The target was a protein of the phosphotransferase system (PTS) from Bacillaceae. Its sequence: MKNILLACSSGMSTSLLVTKMEEVAKEQGIEVNIWAVGQDKAQTEMEKADVLLIGPQMRFMKKKFEKMASEYNLPLDVIDPVAYGRVDGKAVLNKALELIGD

The site centred on a target loop, P56 to M61, flanked by the basic K63, K64 and K67 and the hydrophobic P81 and V82.

The starting binder was a helical minibinder of 81 residues: GPEEEEERFREFLKFFNRALDKAEEILDRIEGSDLEPVVERIFMSAFTLIFSAFMSGDLSVDEFDEFLDDFIRAIEDALSQ

In silico complex, binder last:
Amino acid sequence: MKNILLACSSGMSTSLLVTKMEEVAKEQGIEVNIWAVGQDKAQTEMEKADVLLIGPQMRFMKKKFEKMASEYNLPLDVIDPVAYGRVDGKAVLNKALELIGD
Amino acid sequence: GPEEEEERFREFLKFFNRALDKAEEILDRIEGSDLEPVVERIFMSAFTLIFSAFMSGDLSVDEFDEFLDDFIRAIEDALSQ
């Protein structure tokens, strides 16, 4: 089970991205748990995660998330804005899996 | 067509990334102050709205560039009070 946390604003676009990632994971036979939270909840959810992906709108917070994530040795990166805008579930999922180390 | 939309998006990203860089610089300057969490929340709301407005096609790239510059300047001016 791969636990993938997205730190980004909630809404239809984020929900669609999660759905697209879940569809790709199912097609590839990978068990995932993917959820999204806003800035205020990100720190408390990091303990549950294997990787953190940061929405491109939140890039200005990356240093702060890195400090929080270091407590859990949690790999993280910012979602590629082109992939985010295209709702490219495959590209985003593959980046998450790459960061986890599989 | 698709190439023109991709070029428009990449042009937007140049301006959006510049604004994000300036936002990070501002937050570095006020790190540890009582203002830091307030400014973080303002940036979060503003950049979320700007990204959404661009994706919806409501404004031109030039209008976003102008808005982003004005927004950052307004924040800088407010912080010098």

All structures and binding changes came from computational modelling of the interface, not from measurement. Each design was built on and compared with the best so far, called the parent.

## Design 1: P37R/M44T

In binder helix 2, P37 had no stable contact, while M44 lay against target Q39, M58 and F60. The variant's predicted grip tightened, and it became the parent. T44 gave up target F60 but hydrogen-bonded to Q39, possibly suiting this polar spot, and binder E36 gained a salt bridge to target K64. R37 made no lasting contact.

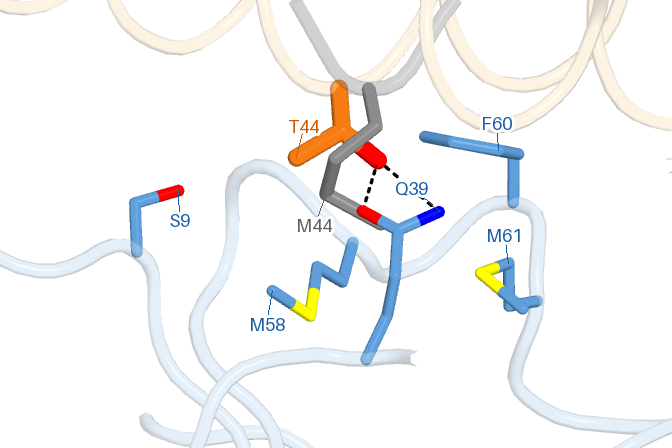
M44T near target Q39, M58 and F60, with the old side chain gray, the new orange and target residues blue. Dashes in these pictures mark polar contacts in a single prediction; some don't hold up in repeat predictions, and the text doesn't count them.

## Design 2: L13M/F16L

In helix 1, L13 touched target P81 and F16 touched target Q57. Versus the parent, the variant was predicted to bind worse and was dropped. M13 kept its contact, but the smaller L16 had none, suggesting lost packing.

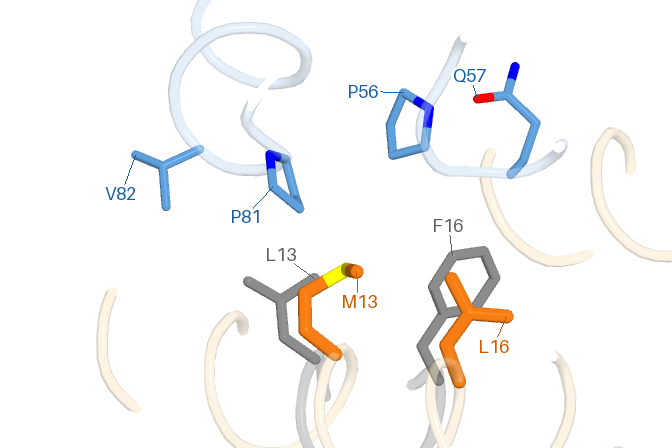
L13M/F16L near target P56, Q57, P81 and V82.

## Design 3: L20Q/L27H/F43L

L20 and L27 in helix 1 and F43 in helix 2 all touched target F60, with L20 also reaching R59. The change helped predicted binding and was carried forward. Q20 hydrogen-bonded to the backbone of target Q57, R59 and F60, H27 spanned target F60, M61 and K64, and L43 kept its contact. Satisfying the loop's polar backbone plausibly contributed, although no mutation was tested alone.

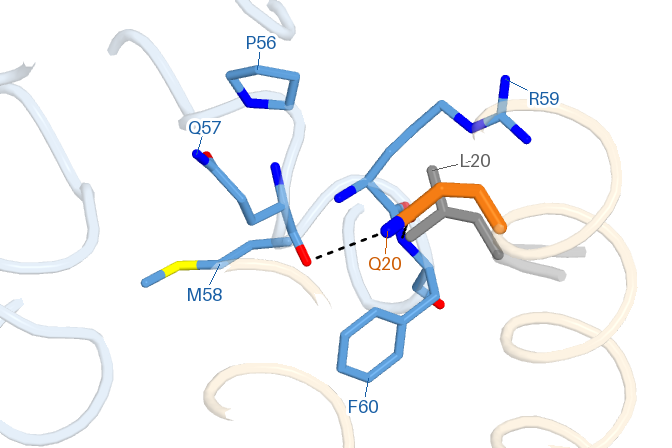
L20Q beside the target loop from P56 to F60.

## Design 4: F16L/D28E

In helix 1, F16 rested on target P56 and Q57, and D28 grazed target K63. Modelled binding was impaired, so the parent stayed. E28 formed a salt bridge to K63, but L16 touched only target P81. Losing the ring against the loop may have outweighed the new charge pair.

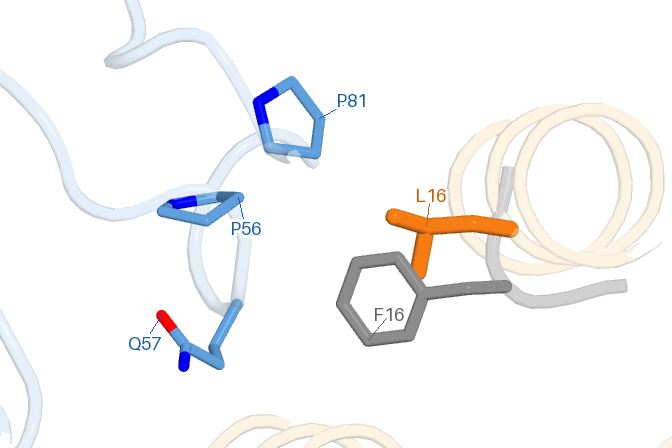
F16L near target P56, Q57 and P81.

## Design 5: E6A/H27S

In helix 1, E6 paired with target R86, and H27 covered target F60, M61 and K64. The mutations made little predicted difference and were not kept. A6 lost the salt bridge, while S27 traded packing for a hydrogen bond to target K64, which perhaps compensated.

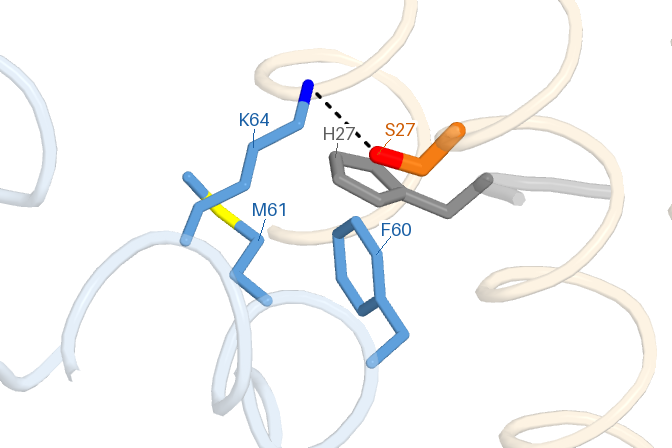
H27S near target F60, M61 and K64.

## Design 6: E36L/F47Y

In helix 2, E36 paired with target K64, and F47 lay on target Q57 and F60. The predicted grip loosened greatly, and the design was dropped. L36 lost the salt bridge and Y47 lost target F60, perhaps because its hydroxyl was poorly accommodated. Either loss could have mattered.

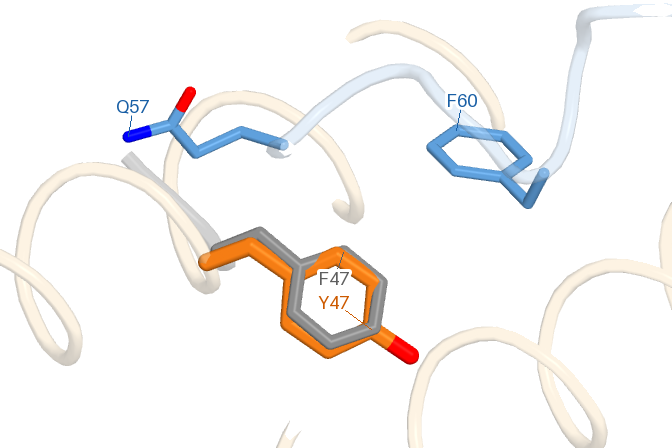
F47Y near target Q57 and F60.

## Design 7: A23T/D28W/T48Q

In helix 1, A23 touched target F60 and D28 grazed target K63; in helix 2, T48 hydrogen-bonded to target S9. The variant was predicted to bind far worse than the parent and was discarded. T23 kept its contact, W28 had no stable partner, and Q48 touched S9 without the hydrogen bond. The larger side chains may have fitted poorly.

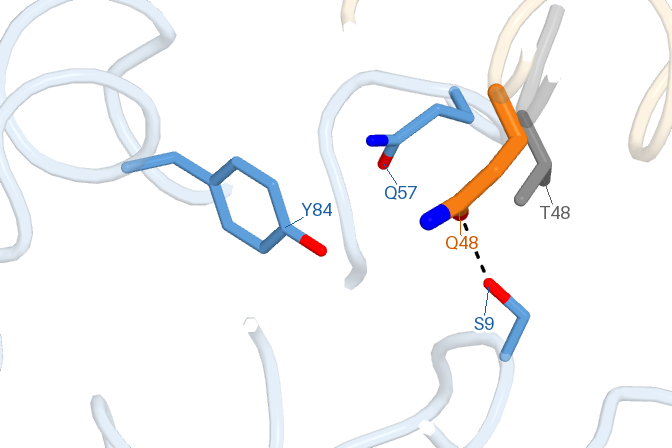
T48Q near target S9, Q57 and Y84.

## Design 8: D21G/D28S/E36K

Binder D21 and E36 formed salt bridges with target R59 and K64, and D28 brushed target K63. The change badly hurt predicted binding and was not kept. The binder could not be placed reliably, leaving its contacts unknown. Removing three acids probably weakened attraction to this basic surface, and glycine may have destabilized helix 1.

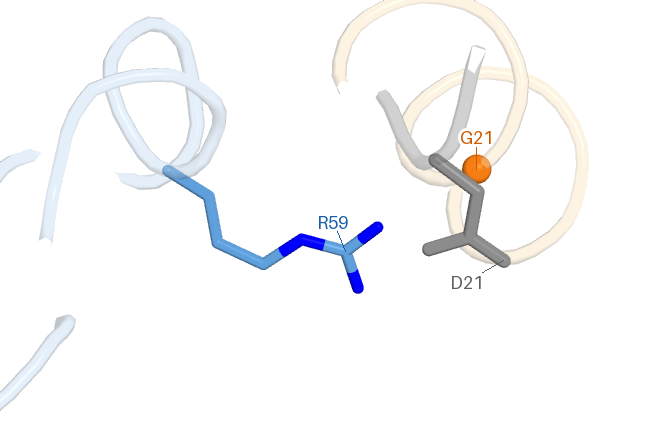
D21G near target R59, with the variant laid onto the parent's pose.

## Design 9: N17W/E40S

N17 in helix 1 made a backbone hydrogen bond with target R59, while E40 in helix 2 touched target M61 and paired with K64. Predicted binding was essentially unchanged, and the parent stayed. W17 kept the bond and lay across target P56, R59, V78 and P81. S40 touched target F60 and made a backbone hydrogen bond with Q39. These gains may have offset the lost salt bridge.

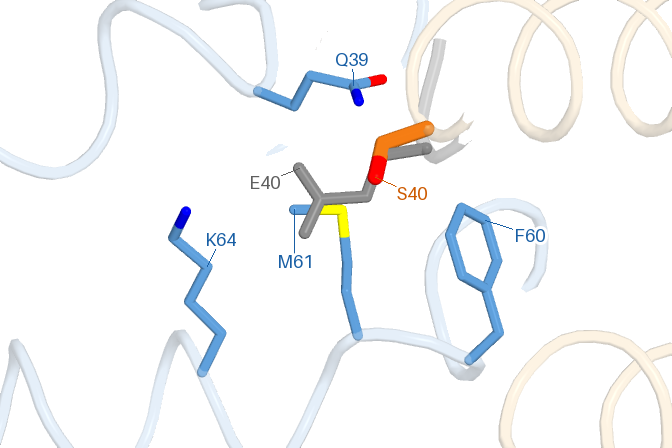
E40S near target Q39, F60, M61 and K64.

## Design 10: F9M/E66R

F9 in helix 1 touched target V82, while E66 in helix 3 had no stable contact. The mutations made the design bind better in the model, and it became the parent. M9 only grazed target V82 and R86, and R66 found no partner. However, binder F12 gained target P81 and V82, and L13 gained V82, so the benefit may have come through neighbouring side chains.

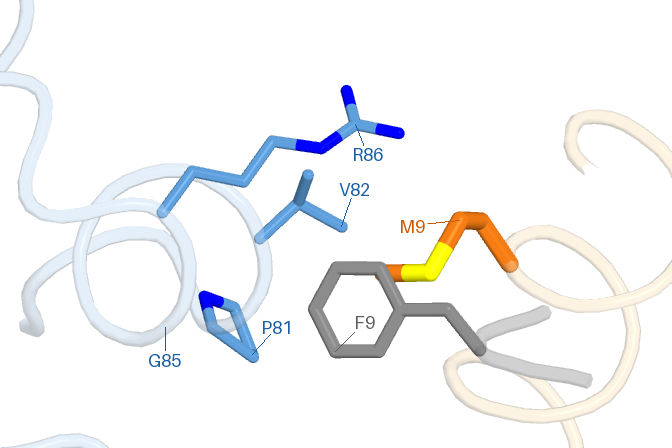
F9M near target P81, V82 and R86.

## Design 11: N17W/M55H

Binder N17 now made two hydrogen bonds with target R59, and M55 in helix 2 touched target G85. The predicted grip loosened, and the parent stayed. H55 kept its contact, while W17 exchanged one hydrogen bond for packing. That exchange, or binder F12 leaving target P81 and V82, could explain the decline.

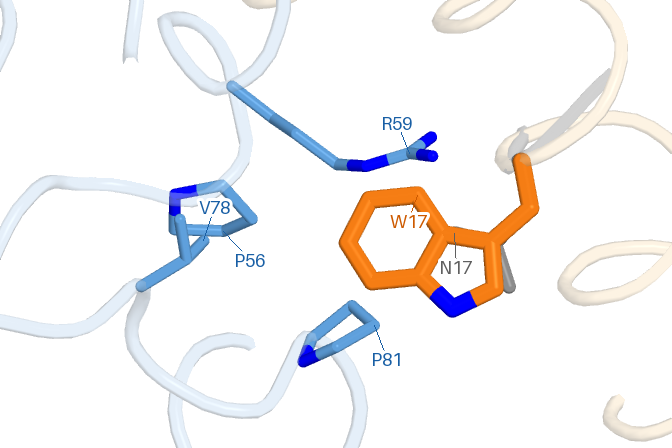
N17W near target P56, R59, V78 and P81.

## Design 12: T48S/M55F

Binder T48 both touched and hydrogen-bonded to target S9, and M55 met target G85. The variant was predicted to bind worse than the parent and was dropped. F55 kept its contact, while S48, lacking threonine's methyl, retained only the hydrogen bond. Binder F12 and F16 also left target P81, suggesting looser packing overall.

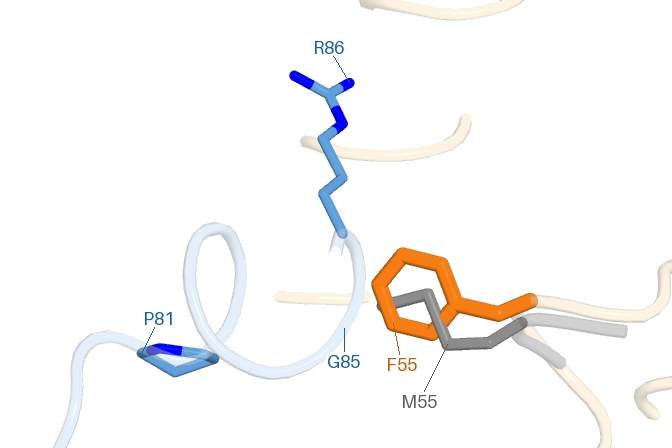
M55F near target P81, G85 and R86.

## Design 13: F47L/M55F

Binder F47 lay on target Q57 and F60, and M55 on target G85. The change hurt predicted binding and was discarded. Both new residues kept the same partners, offering no direct explanation, although binder F12 and F16 again lost target P81.

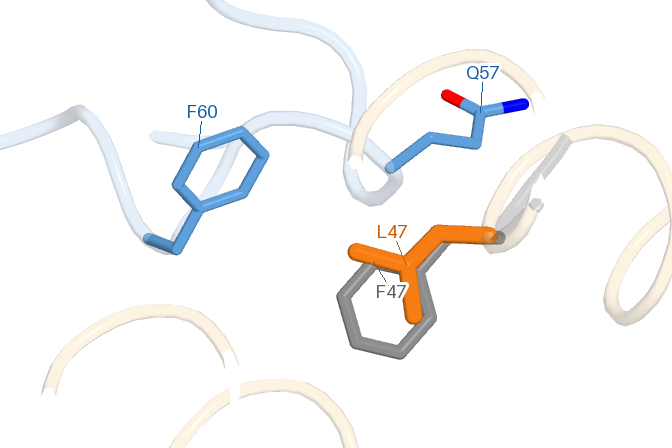
F47L near target Q57 and F60.

## Design 14: E36A/T48N

Binder E36 paired with target K64, and T48 engaged target S9. Computed binding was impaired, so the parent stayed. N48 kept the hydrogen bond but shifted its packing to target Q57. The lost salt bridge at A36 and reduced coverage of target P81 and V82 were plausible costs.

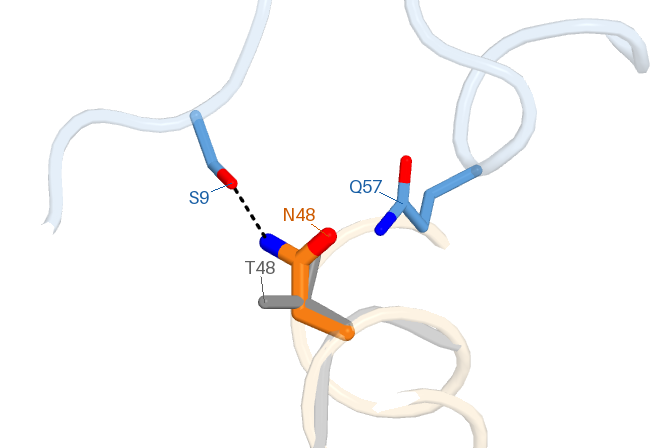
T48N near target S9 and Q57.

## Design 15: F16L/N17S

Binder F16 touched target P56 and P81, and N17 bonded twice to target R59. The mutations made predicted binding far worse and were dropped. L16 lost target P56, S17 kept only the backbone hydrogen bond, and binder F12 lost its contacts. All three designs containing F16L had declined, suggesting a need for the ring, though it was never changed alone.

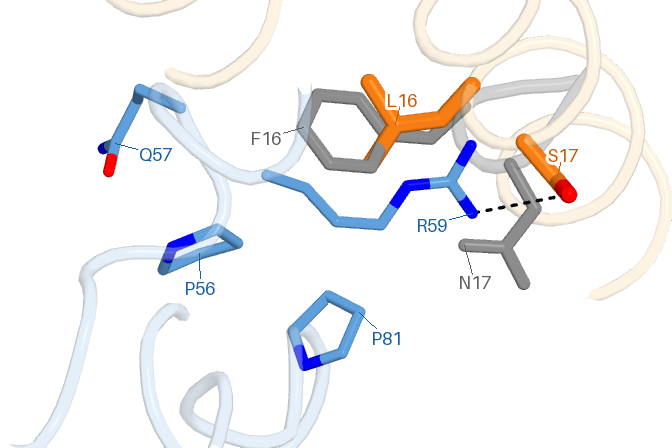
F16L/N17S near target P56, Q57, R59 and P81.

## Design 16: F12W/R41N

F12 in helix 1 covered target P81 and V82, and R41 in helix 2 paired with target D40. The predicted grip loosened, and the parent stayed. W12 touched only P81, N41 merely grazed target Q39, and binder T44 lost its hydrogen bond. Both reduced packing and lost polar contacts may have contributed.

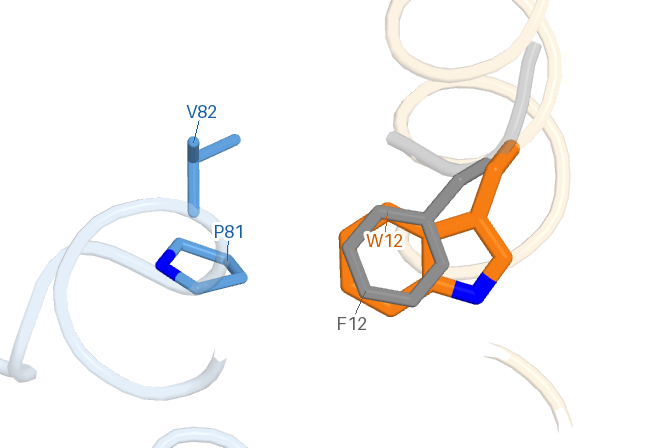
F12W near target P81 and V82.

## Design 17: E31I/F47Q

E31, in a binder loop, paired with target K67, and F47 lay on target Q57 and F60. The variant was predicted to bind far worse than the parent and was discarded. I31 lost the salt bridge and Q47 lost target F60. As with F47Y, a more polar residue probably suited that ring poorly, though both designs also removed an acid.

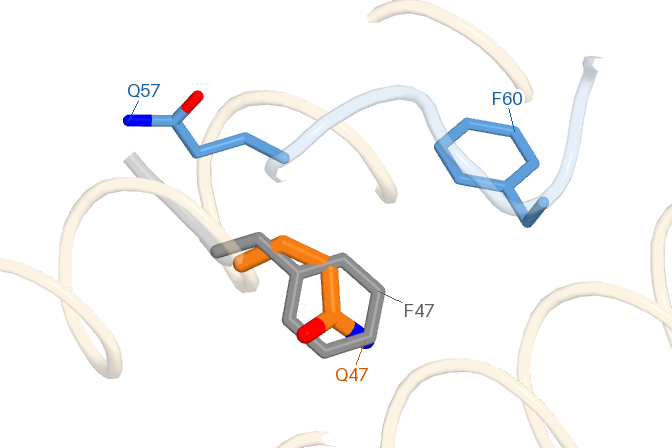
F47Q near target Q57 and F60.

## Final design

Design 10 was the best overall, carrying F9M/L20Q/L27H/P37R/F43L/M44T/E66R. It was predicted to bind far better than the start, with a confidently modelled interface.

Final sequence: GPEEEEERMREFLKFFNRAQDKAEEIHDRIEGSDLERVVERILTSAFTLIFSAFMSGDLSVDEFDRFLDDFIRAIEDALSQ

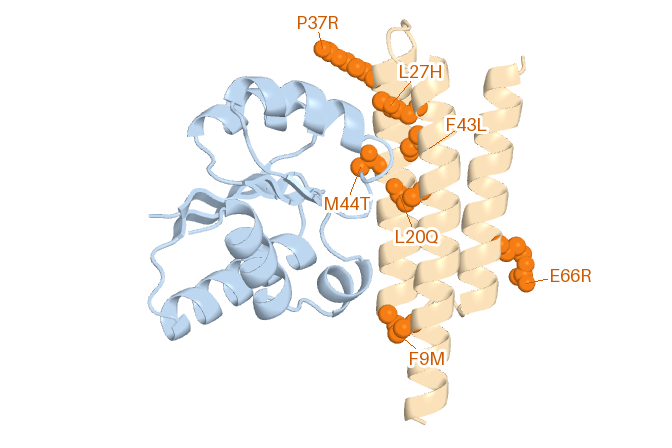
The final complex, with the target pale blue, the binder pale orange and side chains differing from the start as orange spheres.

## What the predictions favored

Because mutations came in groups, preferences at single positions remained inferences. The predictions favored hydrophobic packing by binder F12, L13, F16 and F51 around target P81, by L43 and F47 on target F60, and by M55 on target G85. They favored hydrogen-bonding side chains beside these: N17 and Q20 at the target loop, and the compact T44 and T48 at target Q39 and S9. Binder acids D21, D28, E31, E36 and E40 complemented target R59, K63, K64 and K67, while binder R41 paired with target D40.

The predictions argued against shrinking binder F16, replacing F47, T48 or M55, displacing F12, or removing the acids at binder positions 21, 31 and 36.